Mutating a minibinder against a Syntrophobacteraceae carrier domain-containing protein

The target is a carrier domain-containing protein from Syntrophobacteraceae: MSEAVLKTLQKTISELINCDENEVTPTTRLVEDLGFESIDFLELSMTLSQEYKLDIDEKTLFLSEFRPMMSSAKGGRLLDILTAAYPHLPREELRRLMEEAPRGNVLKVGHLVRYLDFKTGNTSQGSTTAHTFETNRP

The starting binder is a helical miniprotein of 67 residues: SSLREELSDDVRRAFHIAIGLLGYPPLDEEEIDRYVDAIVDARMKGDDPDAREEAYEMMEEIIDELR

In silico complex, binder last:
């Protein structure tokens, strides 16, 4: 997990919702712990898009279809669907999120770090036509 | 793009975030379109630089009423 990305998120999120940076950890939940509302998510997305020069897929970044997908399938089939939808997250993490989802929104700061690492991580910046095997396929 | 187009896109995205992430009742696309148009029309009359903030406040009020 990138320390630089986490630091950027800590600063951005703490300024956005007026909290201490130390309240923003990889396991901190944006909705359940920090109380993010729709305007907060939108402003975060725009800030990250500008900071990283990315076309951000908000549905993937914020796991917005995670809970609806929980209703559409079960067990291993569900895990396969989630793995395809969220390639930036380890399969084992997605399994844990399936256990957490009945209790509330599962989105955590660490998931944002992984998305940004995935989109920028080691492979390309600003290139959409390179055959960089892992950056252009979600 | 015009201020109107940018505001319309922003408000529409905020509705989808509220529904998908925040667990608000689903709206179909026609309902979302009508709310977006109404909010944007109300805010564009003034050509106000603060139109984005006020549009978000109106959107949040509508969403709260749907709870």
């Amino acid at each position: 997990m990138s320390e630089a990305v986490l630091k950027t998120l800590q600063k951005t999120i703490s300024e956005l919702i007026n909290c201490d940076e130390n309240e923003v950890t990889p396991t901190t939940r944006l909705v359940e712990d920090l109380g993010f509302e729709s305007i907060d998510f939108l402003e975060l997305s725009m800030t990250l898009s500008q900071e990283y020069k990315l076309d951000i897929d908000e549905k993937t970044l914020f796991l917005s279809e995670f809970r609806p997908m929980m209703s559409s399938a079960k067990g291993g089939r569900l895990l396969d669907i989630l793995t395809a939808a969220y390639p930036h997250l380890p399969r084992e993490e997605l399994r844990r999120l399936m256990e957490e989802a009945p209790r509330g929104n599962v989105l955590k700061v660490g998931h944002l770090v992984r998305y940004l690492d995935f989109k920028t991580g080691n492979t390309s910046q600003g290139s959409t036509t390179a055959h960089t095997f892992e950056t252009n396929r979600p | 793009s015009s201020l109107r187009e940018e505001l319309s896109d922003d408000v529409r995205r905020a509705f989808h975030i509220a529904i998908g992430l925040l667990g608000y009742p689903p709206l179909d696309e026609e309902e979302i379109d009508r709310y977006v148009d109404a909010i944007v029309d109300a805010r564009m009359k003034g050509d106000d630089p603060d139109a984005r903030e006020e549009a978000y406040e109106m959107m949040e009020e509508i969403i709260d009423e749907l709870r």

All structures and outcomes here are computed; none comes from a binding experiment.

The site is a largely helical patch where hydrophobic target residues, including I39, F41, L42 and F62, lie alongside the acidic E37 and E58. The binder meets it mainly through helix 1, with helix 3 beside it. Every mutation is in the binder, and each mutant is built on and compared with the running best, initially the starting design.

1. Binder Y56, in helix 3, rests against target I39 and L42. If Y56A were made, would binding suffer? Prediction: Yes, it would. No reliable bound arrangement emerges, probably because alanine is too small to cover the hydrophobic surface under the ring. The mutation is dropped.

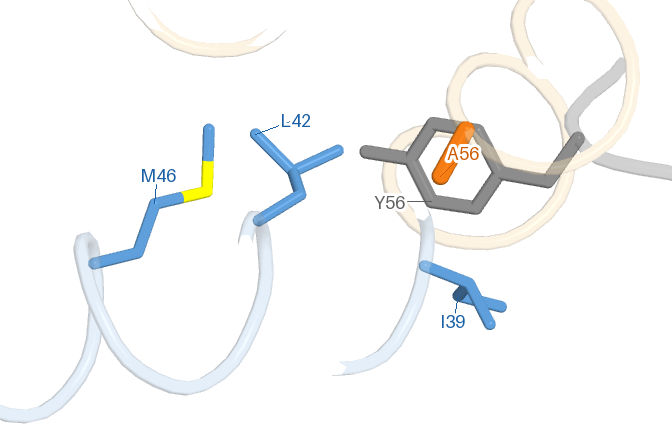
Y56A beside target I39, L42 and M46, with the old side chain gray, the new one orange and target residues blue. In every panel, a dashed line is a polar contact in that particular model; the text follows the consensus of the predictions, so the two can differ.

2. Binder M59, in helix 3, just grazes target S38. Is this binder improved by M59S? Prediction: It appears not; binding worsens. The mutant cannot be placed on the target with confidence. Methionine may support the binder's own packing in a way that small, polar serine cannot. M59 stays.

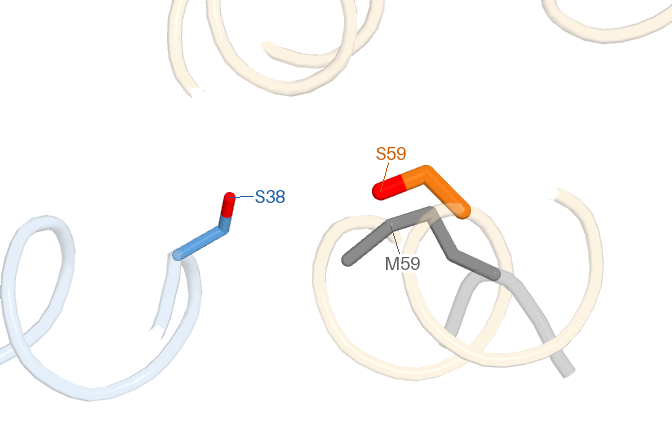
M59S beside target S38.

3. In helix 1, binder D10 touches target L42, while binder L21 lies against target F41, F62 and S64 and makes a backbone hydrogen bond to target N105. Does D10Q+L21V strengthen or weaken binding? Prediction: It strengthens it, and this mutant becomes the running best. The glutamine meets target M46, and the valine keeps all of leucine's contacts except target F62. Removing a negative charge near an acidic site may help, as may a more compact side chain at 21, but their effects cannot be separated.

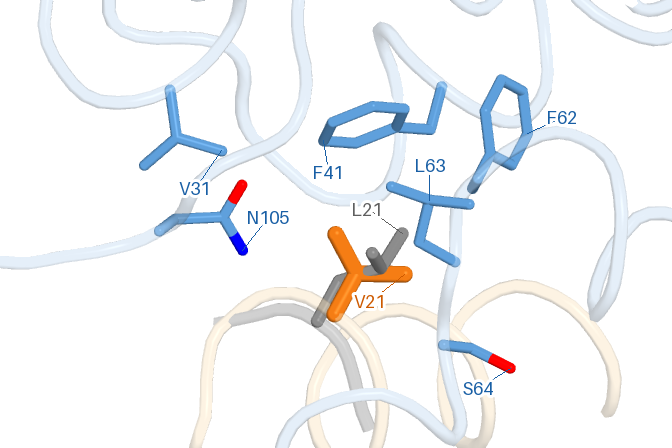
L21V among target V31, F41, F62, L63, S64 and N105.

4. In helix 1, binder R13 leans on target L42 and forms a salt bridge with target E58, while binder L22 covers target V31, E37 and S38. R13K+L22W: good idea or bad idea for binding? Prediction: Bad idea; binding drops sharply. No dependable complex appears, and both mutations are discarded. Lysine may bridge less well than arginine, or tryptophan may crowd its neighbors.

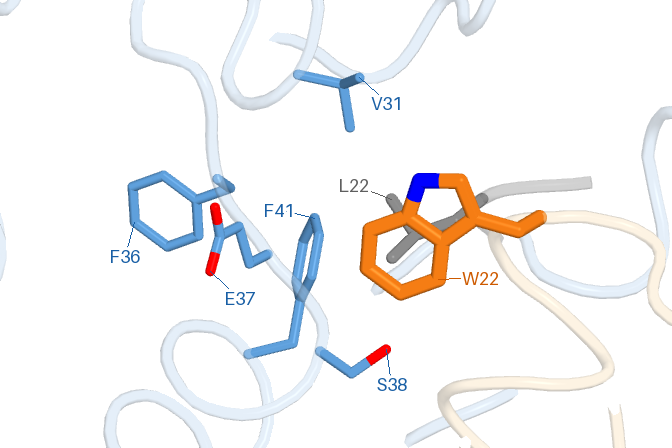
L22W against target V31, F36, E37, S38 and F41.

5. Binder L22 touches the acidic target E37 as well as target V31 and S38. If L22K were made, would binding suffer? Prediction: Yes, binding would weaken. The lysine forms a salt bridge with target E37, but leucine's packing goes, and binder I17 and V21 lose target S38 and S64, respectively. The charge pair apparently does not repay the lost fit, so L22 stays.

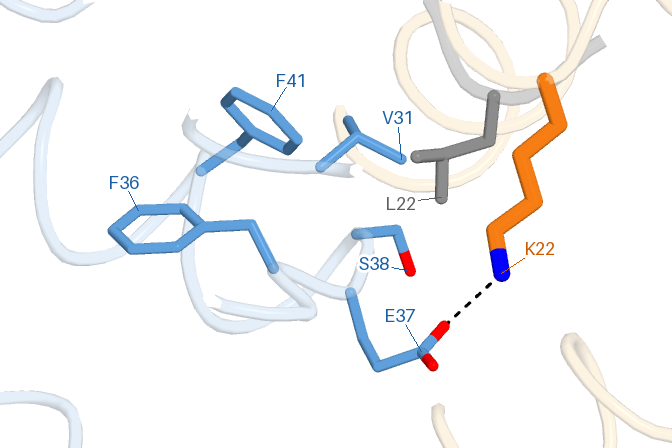
L22K near target V31, F36, E37, S38 and F41.

6. Binder V21 contacts target F41, S64 and N105, and binder Y56 covers target I39 and L42. Is this binder improved by V21I+Y56E? Prediction: It appears not; binding worsens greatly. The binding geometry is uncertain, and neither mutation is kept. A carboxylate facing hydrophobic residues on an acidic target is a plausible cause, though the isoleucine may contribute.

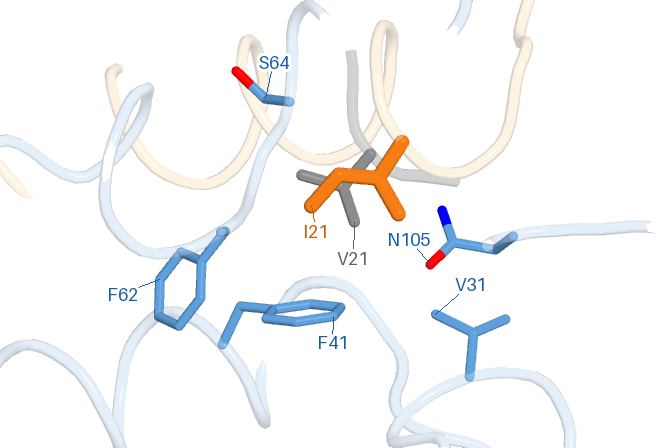
V21I among target V31, F41, F62, S64 and N105.

7. Binder Q10 lies against target M46. Does Q10R strengthen or weaken binding? Prediction: It weakens it. Arginine still touches target M46, while binder V21 gains target F62 and binder L22 gains target F41. These contacts do not explain the decline. Q10 stays.

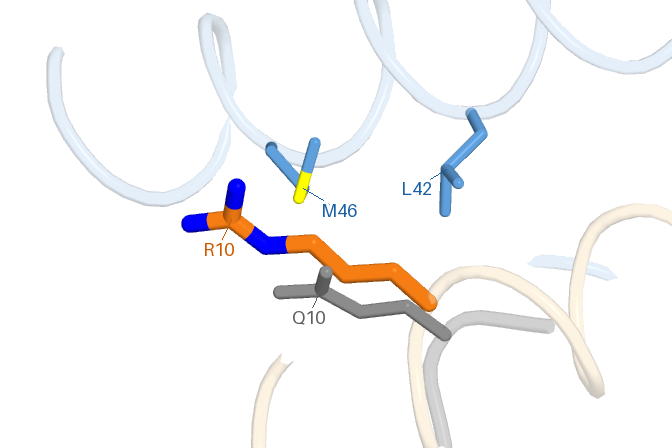
Q10R beside target L42 and M46.

8. Binder R13 engages target L42 and E58, while binder E53, in helix 3, only brushes target I39. R13H+E53F: good idea or bad idea? Prediction: Bad idea; binding falls steeply. The mutant finds no convincing position and is set aside. Histidine, shorter and mostly neutral, probably cannot maintain the salt bridge, but the phenylalanine's share of the loss is unknown.

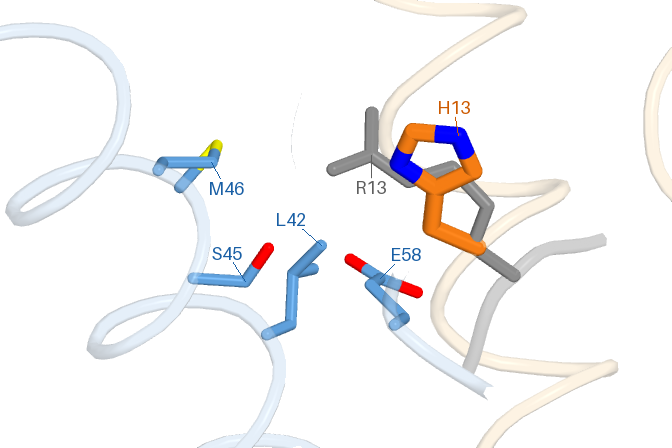
R13H near target L42, S45, M46 and E58.

9. In helix 1, binder G20 skims target S64, and binder V21 meets target F41, S64 and N105. If G20A+V21L were made, would binding suffer? Prediction: Yes, it would, so neither is kept. The alanine now sits against target S64 and the restored leucine regains target F62, so added contact is no guarantee of improvement. This stretch may prefer small side chains, though either mutation could be responsible.

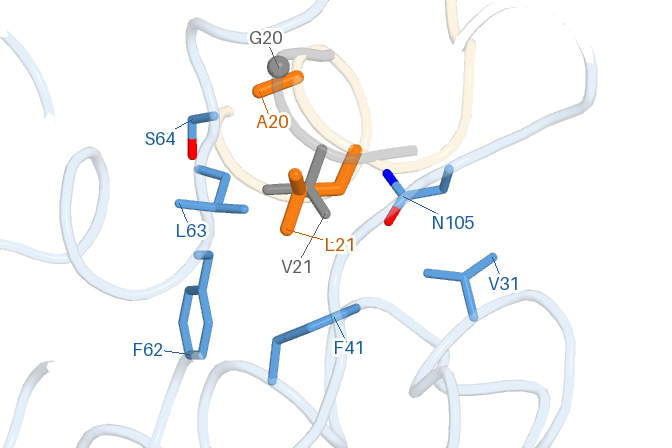
G20A+V21L among target V31, F41, F62, L63, S64 and N105.

10. Binder R43, in helix 2, makes no lasting contact with the target. Is this binder improved by R43A? Prediction: It appears so, by a wide margin, and the mutant becomes the running best. Alanine does not engage the target either, so its contacts offer no explanation. An indirect effect on the binder's fold is possible, since alanine suits helices.

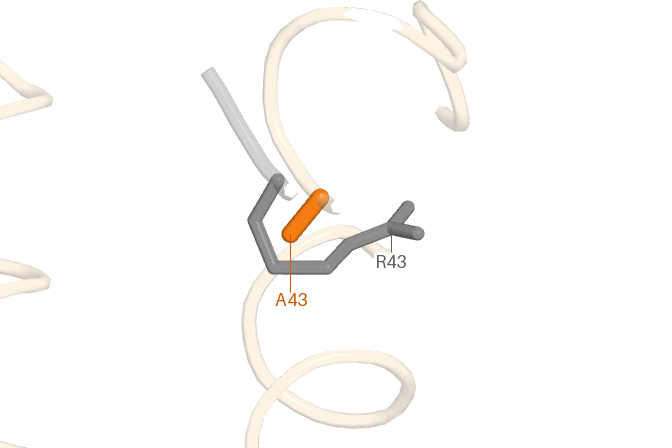
R43A, with no target residue close enough to draw.

11. Binder L22 still covers target V31, E37 and S38. Does L22A strengthen or weaken binding? Prediction: It weakens it greatly. Alanine manages only a faint touch on target R67, and binder Q10, I17 and V21 lose target M46, S38 and S64, respectively, while binder I17 gains target F62. Leucine seems to hold helix 1 in register, and it stays.

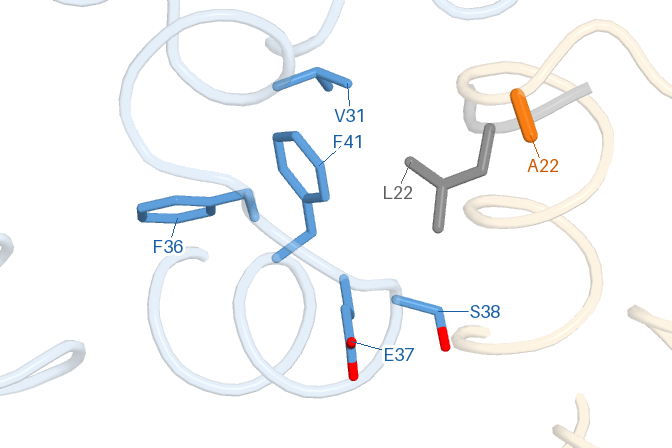
L22A near target V31, F36, E37, S38 and F41.

12. In the running best, binder Q10 touches both target L42 and M46. Q10Y: good idea or bad idea for binding? Prediction: Bad idea; affinity drops a long way. Tyrosine keeps only target L42, which binder Y56 stops touching. The rigid ring may disturb packing that flexible glutamine accommodates. Q10 is retained.

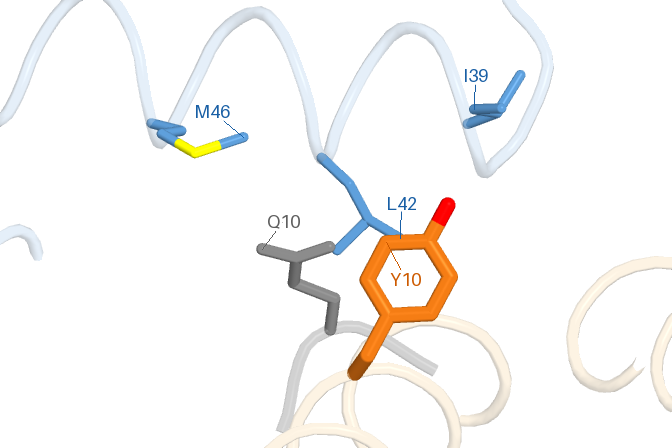
Q10Y beside target I39, L42 and M46.

13. Binder V21 fits against target F41 and S64, with a backbone hydrogen bond to target N105. If V21F were made, would binding suffer? Prediction: Yes, severely. No trustworthy complex results, suggesting that a phenyl ring is too large here, even with aromatic target residues nearby. V21 stays.

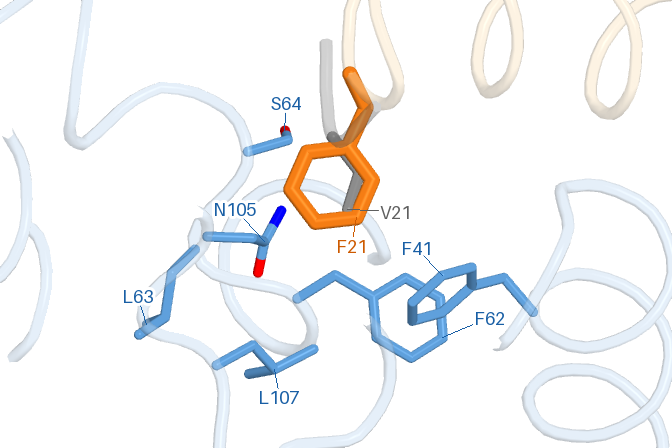
V21F among target F41, F62, L63, S64, N105 and L107.

14. Binder L22 meets target V31, E37 and S38, and binder Y56 meets target I39 and L42. Is this binder improved by L22W+Y56F? Prediction: It appears not; binding worsens. Phenylalanine keeps tyrosine's partners, while tryptophan trades target V31 for target F36 and F41. Binder I17 shifts from target S38 and L42 to target F62, and binder V21 loses target S64. The bulky indole may displace helix 1, though the missing hydroxyl at 56 could also matter. Both mutations are dropped.

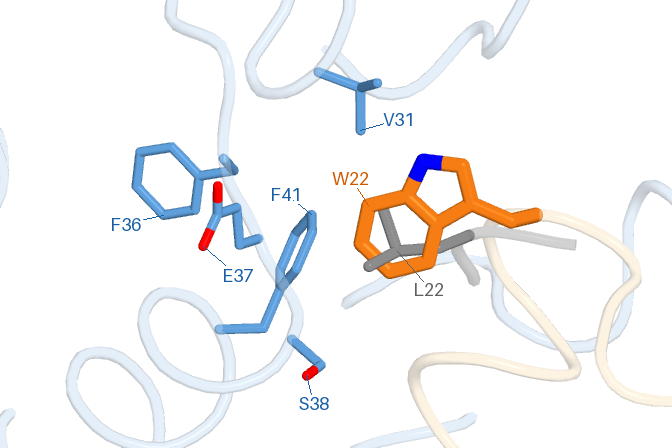
L22W beside target V31, F36, E37, S38 and F41.

15. Binder I17, in helix 1, nestles among target S38, F41 and L42. Does I17R strengthen or weaken binding? Prediction: It weakens it drastically. The mutant has no well-defined placement, probably because it puts a long, charged side chain into the hydrophobic center of the interface. I17 stays.

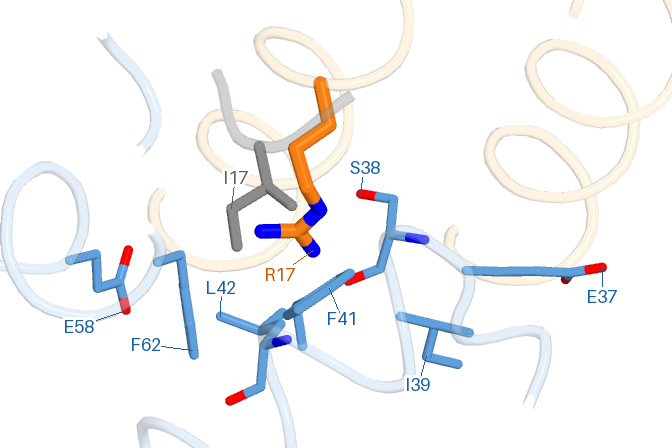
I17R laid onto the earlier design's pose, near target residues including S38, F41, L42 and F62.

16. Binder A14, in helix 1, makes a backbone hydrogen bond to target S38. A14L: good idea or bad idea for binding? Prediction: Good idea; affinity rises, and this mutant becomes the running best. Leucine reaches target S38, I39 and L42, likely filling space that alanine leaves open. In helix 3, binder R52 now meets target I39, and binder Y56 gives up target L42 while gaining a hydrogen bond to target E37.

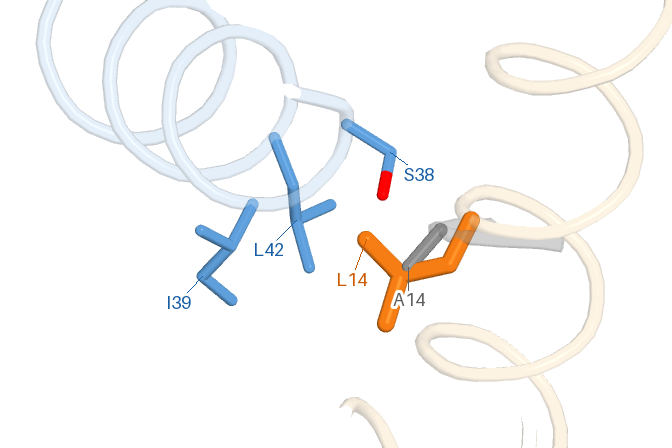
A14L against target S38, I39 and L42.

17. Binder M59 has only a glancing contact with target S38. If M59L were made, would binding suffer? Prediction: Yes, it would. Leucine makes no consistent target contact, binder R52 loses target I39, and binder Y56 loses its hydrogen bond to target E37. Since serine and leucine both fall short, methionine's long, unbranched shape may help position helix 3. M59 is kept.

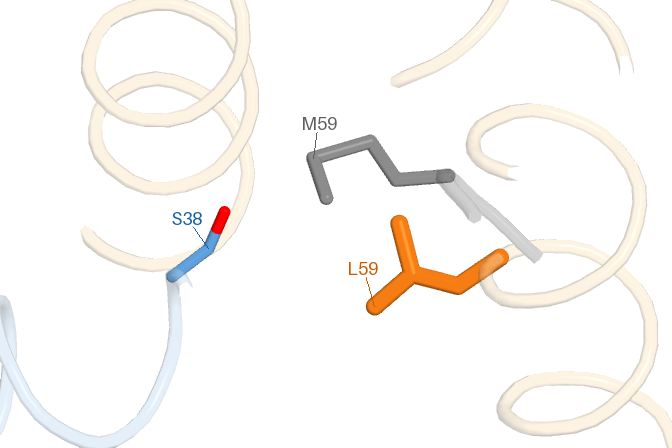
M59L beside target S38.

18. Binder R34, in helix 2, has no persistent partner on the target. Is this binder improved by R34A? Prediction: It appears not; binding stays about the same. Alanine also stays out of the interface, and the running best is unchanged. The benefit of R43A therefore seems specific to its position and does not extend to every arginine in helix 2.

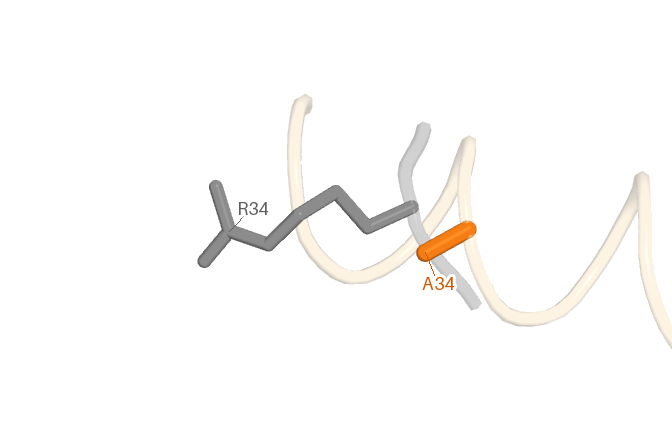
R34A, with no target residue near enough to show.

The overall best design carries D10Q+A14L+L21V+R43A. It is predicted to bind far better than the start, and its interface is modelled with confidence.

Its sequence is: SSLREELSDQVRRLFHIAIGVLGYPPLDEEEIDRYVDAIVDAAMKGDDPDAREEAYEMMEEIIDELR

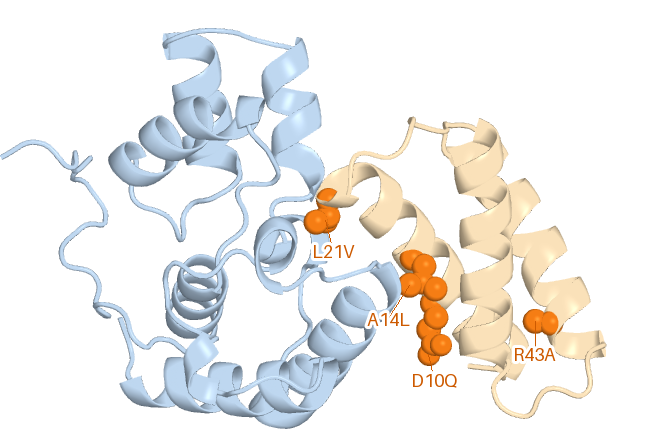
The whole final complex, with the target pale blue, the binder pale orange and side chains that differ from the start as orange spheres.

What does this target want from a binder? The predictions favor a helix with a closely fitted aliphatic face. Binder L14 and I17 together cover target S38, I39, F41 and L42, and binder L22 holds target V31, E37 and S38. A compact binder V21 sits against target F41 and S64, with a backbone hydrogen bond to target N105.

Around that core, the favored design has glutamine at 10, arginines at 13 and 52 forming salt bridges with target E58 and E43, respectively, and tyrosine at 56 touching target I39 and hydrogen-bonding to target E37. Neither arginine is mutated alone, so their individual worth is uncertain. The predictions also favor binder M59 and A43, despite little or no target contact.

They disfavor charged side chains at binder positions 17 and 22, aromatic rings at 10, 21 and probably 22, and trimming 22 or 56 to alanine. An added contact or salt bridge is not expected to help if it costs the fit of the hydrophobic core.